Engineer: The target is hydroxymyristoyl-ACP dehydratase from Guyparkeria, possibly just one domain of it. Our binder is a nanobody, and both chains are numbered sequentially.

Target sequence: MIDSPQPLAEWTPSPDMPVFRGHFPGNPLLPGAMLIDWAMSAYGDHLANTKAGGSGGADGVTAAPMAVRQARFPAPARPGIPLHLETQPARRGRTRLKVVATPAHGERHVVLDLLLEGQHTDPEATQ

Starting nanobody: QVKLQQSGGGLVQPGGSLRLSCAASESISGLNPMGWYRQAPGNQRELVATISLFGITGYADSVKGRFTISRDNAKNTVYLQMNNLEPGDTAVYYCNLRVYSSSSPIPQYWGQGTQVTVSS

Predicted starting complex, target first:
């Protein structure tokens, strides 16, 4: 219904990546651990690139994602299919990341849904 | 407590090459992207390159095609190969490690810094 959020990052896993030879012969799938790895790294890169235009300095804390609270894998991710990283805010200062497969033929669909713990703030006060 | 020990750097002429290394003091459980940032005098620290645990890389536009990041997970070490260096690459380079398996908010570690100077 609602237009999709603008993607923070894109990645098309190459069919030539060595992982696909072993995972799995005849049915290549991107491992869930690699999906999480990419999503968290790309989100961190996005935050570093969009740092507040003010102070913060070299020694300051960059806004970075906290621990993964929940991970779900609604559908498999396959080589050659472009992946979009999308984000939305969630309750209690948390952040939701979604990785969406965008095949040339077929519907867009979620392959990873991550709920990240936000920065520590008073959780009861933020509603 | 993780410590990051950097090596490499120094003075080089324009067009030259350098390789930076950064070793973590211990194995890290869980996802731990590593990367390189740089800071020139009077400027904010800026992202140069990152590499995820499984080798997925990202680069700043200013270094694409000239710099290559890599990691050796068996040695807990990340490398930055810098080719075709320009005076604008002069900065202190910092290694960075993020740890997502930690329960701590924003678990980042920084190396001590390595000066790279490209004399014109």
């Amino acid at each position: 219904m609602i237009d999709s959020p603008q993607p923070l990052a894109e990645w098309t896993p190459s069919p030539d990546m060595p992982v696909f030879r072993g995972h799995f012969p005849g049915n290549p799938l991107l491992p869930g651990a690699m999906l999480i790895d990419w999503a968290m790294s790309a989100y961190g890169d996005h935050l570093a690139n969009t740092k507040a235009g003010g102070s913060g300095g070299a020694d300051g804390v960059t806004a970075a994602p906290m621990a993964v609270r929940q991970a779900r894998f609604p559908a498999p991710a396959r080589p050659g299919i472009p992946l979009h990283l999308e984000t939305q805010p969630a309750r209690r200062g948390r952040t939701r990341l979604k990785v969406v497969a965008t095949p040339a033929h077929g519907e867009r669909h979620v392959v990873l849904d991550l709920l990240l713990e936000g920065q520590h703030t008073d959780p009861e006060a933020t509603q | 407590q993780v410590k990051l020990q950097q090596s490499g750097g120094g003075l080089v002429q324009p067009g030259g090459s350098l390789r930076l290394s950064c070793a973590a003091s211990e194995s890290i459980s869980g996802l731990n992207p590593m990367g390189w940032y740089r800071q020139a005098p009077g400027n904010q620290r800026e992202l140069v390159a990152t590499i995820s645990l499984f080798g997925i890389t990202g680069y700043a536009d200013s270094v694409k095609g000239r710099f290559t990041i890599s990691r050796d997970n068996a040695k807990n070490t990340v490398y930055l190969q810098m080719n075709n260096l320009e005076p604008g690459d002069t900065a202190v380079y910092y290694c960075n490690l993020r740890v997502y398996s930690s329960s701590s908010p924003i678990p980042q570690y920084w190396g001590q810094g390595t000066q790279v100077t490209v004399s014109s």

Where is the site?

Analyst: Mostly along the target's helical stretch from A33 to A52, with W11 on a strand and loop residues from S55 to A67. All structures and binding outcomes here are computer predictions, not measurements.

Engineer: Is L31Y+Y100R a predicted improvement over the starting design?

Analyst: No, it's a big step backward. L31 in CDR1 rests against the target's I36 and D37, while Y100 in CDR3 lies on M40 and hydrogen-bonds to its backbone. The variant has no reliable placement, and either swap could be responsible.

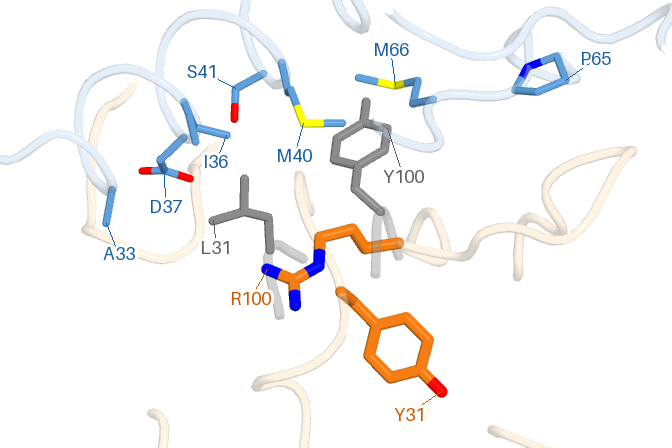
L31Y+Y100R near the target's I36, D37 and M40, with old side chains gray, new ones orange and target residues blue. These views use one predicted model apiece and draw its polar contacts as dashes; a bond that most other predictions lack is treated as absent in the text.

Engineer: Should T50V be considered a downgrade?

Analyst: Yes, a predicted downgrade. T50 in CDR2 hydrogen-bonds to the target's D45. Valine is similar in size but lacks the hydroxyl, which probably explains why the fit becomes uncertain.

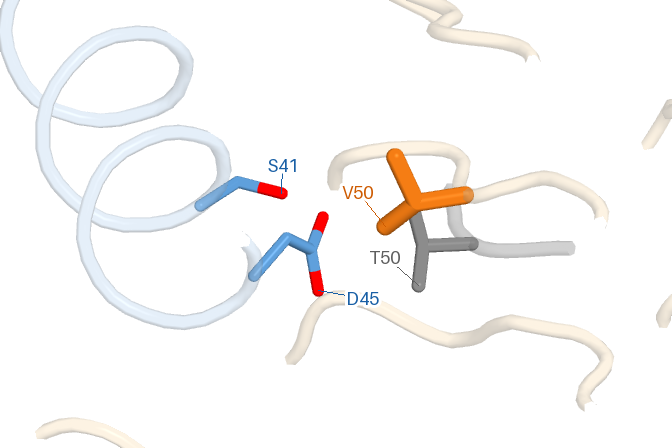
T50V beside the target's S41 and D45.

Engineer: Where does Y100R alone land?

Analyst: Below the starting design in the predictions, with no dependable pose. Flexible, charged arginine may replace the ring poorly against the target's M40. The drop is smaller than in round one, suggesting L31Y adds harm there.

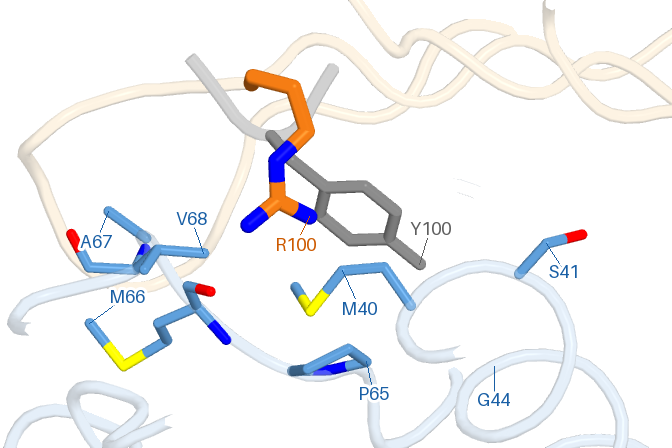
Y100R near the target's M40, S41 and P65.

Engineer: True or false: P33A+L53S+Q108E strengthens predicted binding.

Analyst: False; it gets much weaker. P33 in CDR1 sits against the target's S41, L53 in CDR2 bonds to D37 through its backbone, and Q108 in CDR3 grazes T62. The variant's placement is unclear, and I can't single out a cause.

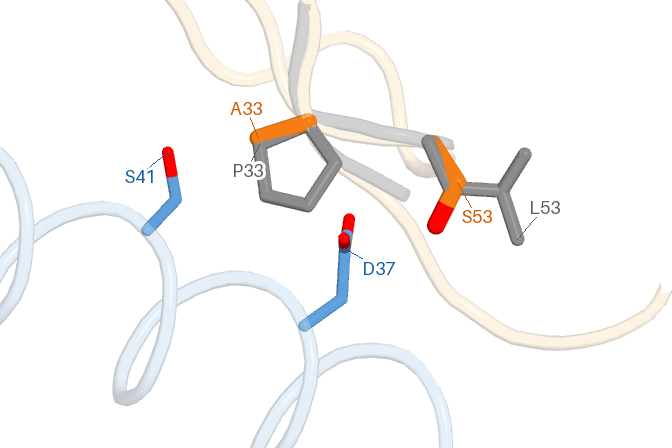
P33A and L53S by the target's D37 and S41.

Engineer: Is F54N+I56F an improvement?

Analyst: No, a large predicted setback, with no settled fit. In CDR2, F54 covers the target's A33, M34 and D37, and I56 meets W11 and W38. Asparagine may give up nonpolar contact, or the new ring may crowd the tryptophans.

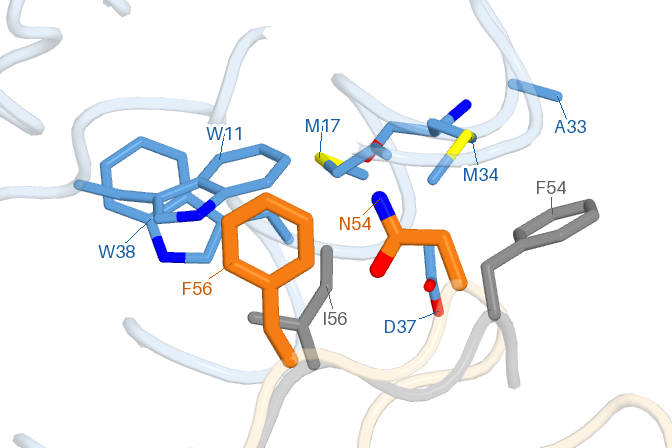
F54N+I56F among the target's W11, A33, M34, D37 and W38.

Engineer: Is S52L a downgrade?

Analyst: Yes, a severe one in the model, which can't place it with confidence. S52 in CDR2 hydrogen-bonds to the target's D37. Leucine's side chain cannot, and its bulk may not fit.

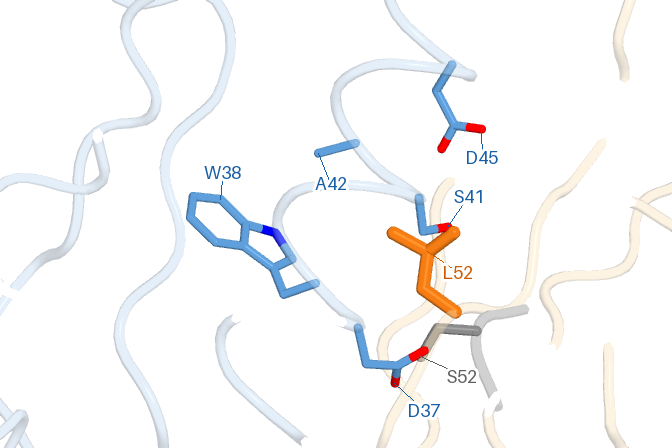
S52L near the target's D37, W38 and S41.

Engineer: Where does F54I+R98K land?

Analyst: Far below the starting design, with an uncertain predicted pose. R98 in CDR3 lies against the target's G44 and forms a salt bridge with D45. Keeping 98 positive and 54 nonpolar isn't enough, so shape probably matters at one or both.

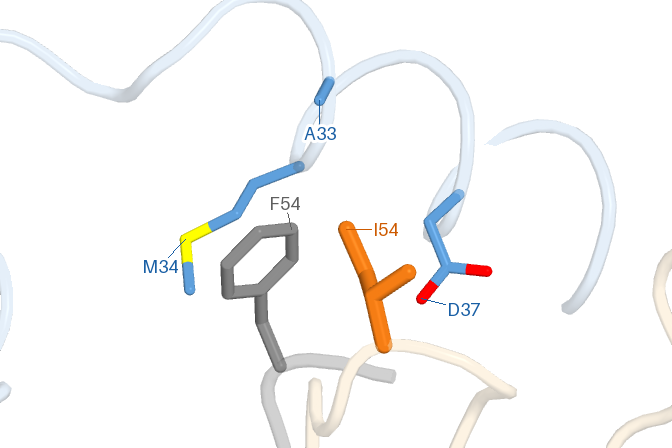
F54I beside the target's A33, M34 and D37.

Engineer: True or false: G58N+I106F+Q108E strengthens binding.

Analyst: True, predicted binding improves, and this becomes the best design so far. In CDR2, G58 has no lasting contact, whereas N58 hydrogen-bonds to the target's D45. In CDR3, 106 goes from brushing T62, A64 and M66 to brushing P65, and 108 loses its light touch on T62. The new bond plausibly helps, but three swaps and a shifted pose prevent assigning credit.

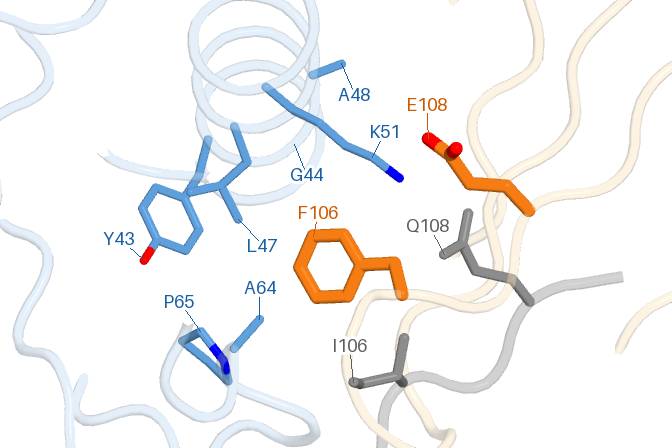
I106F and Q108E with the target's G44, A48, A64 and P65.

Engineer: Is G55N an improvement over that design?

Analyst: No, it's a long step backward, and the predicted placement is unreliable. G55 in CDR2 has no steady hold on the target, so contacts don't explain this. The loop may need glycine's backbone freedom.

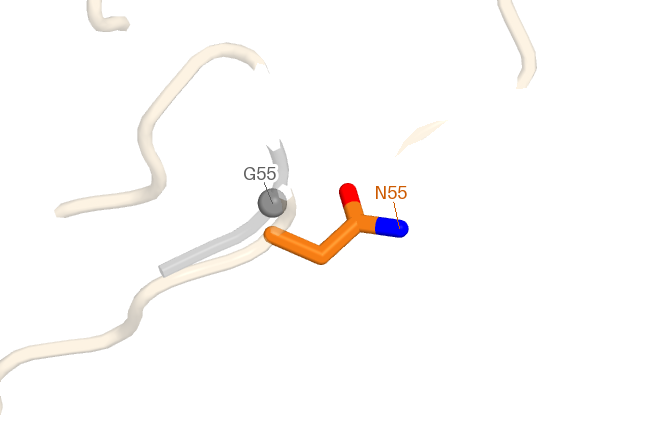
G55N, with no target residue close enough to draw.

Engineer: Is Y100R a downgrade on this newer background?

Analyst: Yes, a large predicted downgrade. Y100 here hydrogen-bonds to the target's backbone at M40 and S41. In a shifted pose, arginine loses both bonds, though it touches M40 and P65 and forms a salt bridge with D37. That charge pairing apparently can't replace what tyrosine provides.

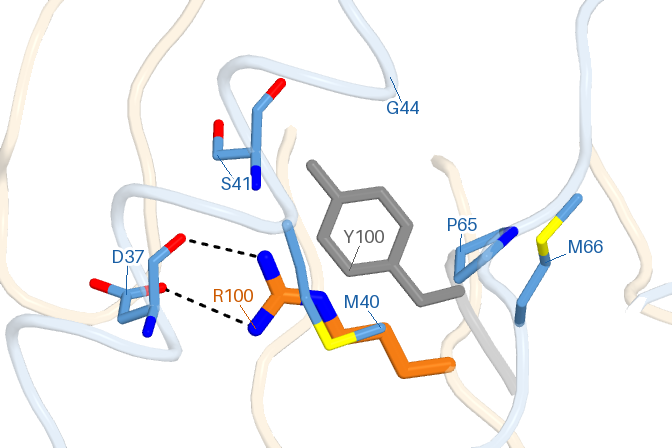
Y100R among the target's D37, M40, S41 and P65.

Engineer: Where does S52E+P105F land?

Analyst: Far below the best design so far, with no clear modelled fit. P105 in CDR3 has no regular contact at this stage. Glutamate replaces S52's bond to the target's D37 with a like charge, a plausible cause, though P105F may contribute.

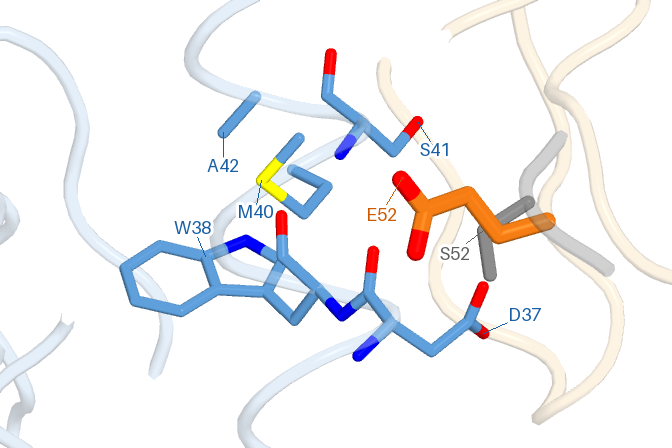
S52E near the target's D37, W38 and S41.

Engineer: True or false: P33A+L53N strengthens binding.

Analyst: True, predicted binding improves, and both swaps carry forward. The binder's A33 touches the target's S41 more lightly than proline, N53 keeps the backbone bond to D37, and R98 gains a bond to S41's backbone. The pair may let the binder settle differently, but neither swap is isolated. P33A also appears in round four, so that loss doesn't rule it out.

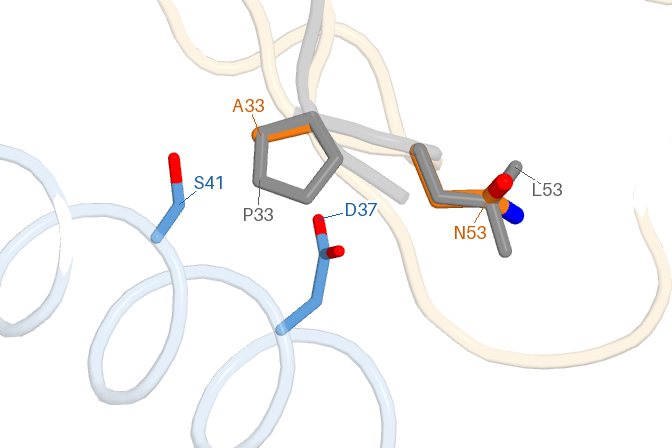
P33A+L53N by the target's D37 and S41.

Engineer: Is R98P+Y100L+S104D an improvement?

Analyst: No, it's a steep predicted decline, without a trustworthy pose. These CDR3 swaps remove the side chains that bond to the target's D45 and the backbone of S41 and M40, probably too much to lose together. S104 only skims M66, and the aspartate's role is unclear.

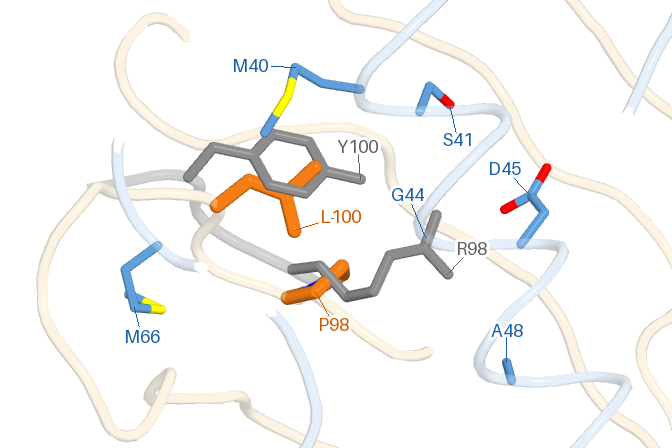
R98P and Y100L near the target's M40, S41, G44 and D45.

Engineer: Is S52R a downgrade?

Analyst: Yes, a major predicted downgrade, leaving the placement in doubt. Arginine could in principle pair with the target's D37, but it is probably too long for the space where serine makes its bond.

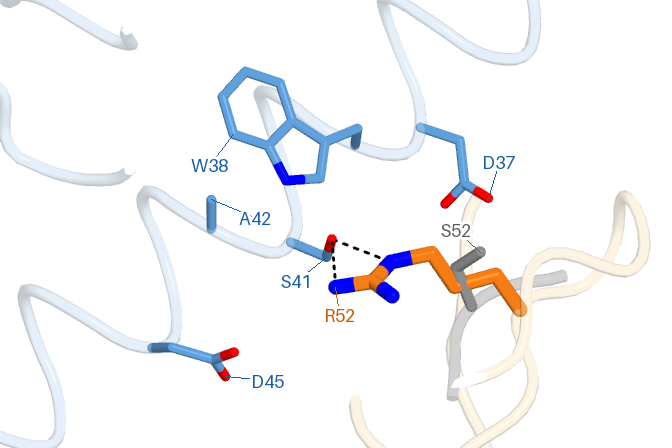
S52R beside the target's D37, W38 and D45.

Engineer: Where does F106N land?

Analyst: Above the best design so far in the predictions, so it takes over. F106 by now leans on the target's M66, while N106 makes no lasting contact and the pose shifts. The contacts don't explain the gain; perhaps shedding the ring lets CDR3 sit more comfortably.

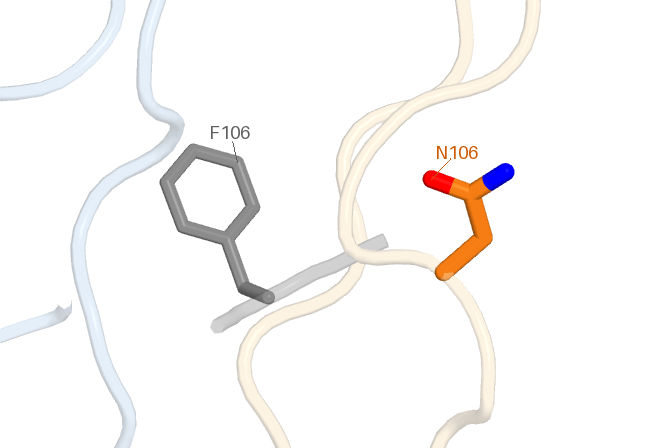
F106N, with no target residue near enough to show.

Engineer: True or false: S52A+I56A+N58S strengthens binding.

Analyst: False; predicted binding gets much weaker, and the pose moves. The binder's A52 touches the target's D37 without a hydrogen bond, A56 still meets W11 and W38, and S58 only just reaches D45. Losing two hydrogen bonds is a likely cause, though the smaller side chain at 56 may matter too.

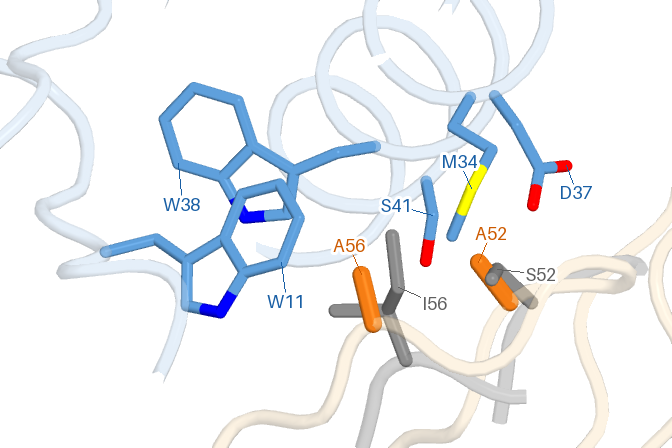
S52A and I56A near the target's W11, D37 and W38.

Engineer: Is R98I an improvement?

Analyst: No, it's a big predicted step backward, with no secure fit. R98 now lies against the target's G44, bonds to its backbone and pairs with D45. Isoleucine can make neither polar interaction, which probably accounts for the loss.

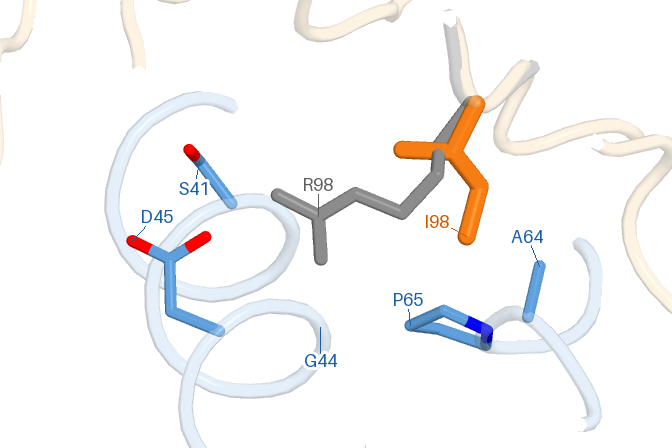
R98I beside the target's S41, G44 and D45.

Engineer: Which design is best overall?

Analyst: The one from round fifteen, carrying P33A+L53N+G58N+I106N+Q108E. It is predicted to bind far better than the start, with a confidently modelled interface.

Final nanobody: QVKLQQSGGGLVQPGGSLRLSCAASESISGLNAMGWYRQAPGNQRELVATISNFGITNYADSVKGRFTISRDNAKNTVYLQMNNLEPGDTAVYYCNLRVYSSSSPNPEYWGQGTQVTVSS

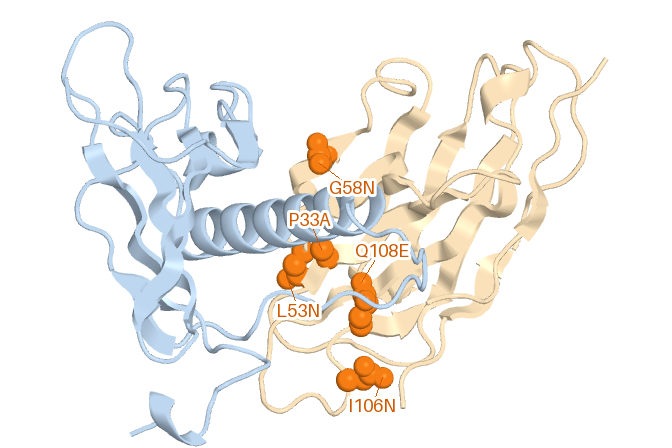
The final complex, with the target pale blue, the binder pale orange and side chains that differ from the start as orange spheres.

Engineer: What does this target want from a binder?

Analyst: The predictions favor hydrogen-bond donors around its two aspartates. The target's D37 takes the binder's small S52 and the backbone of 53 and 54, while D45 takes T50, N58 and the charged R98. Nonpolar contacts flank these: L31 on I36, F54 on A33 and M34, I56 on the tryptophans, and Y100 on M40, where it also bonds to the backbone. Framework residues Y37, Q44 and L47 extend the interface to the target's A48, S55 and N49.

They also favor keeping glycine at 55, and asparagine over phenylalanine at 106. Avoid bulk at 52, losing the hydroxyl at 50, isoleucine at 98 and arginine at 100, even though a positive charge looks tempting near those aspartates. The preferences at 31, 54, 56 and 58 are less certain, since those positions change only in combined swaps.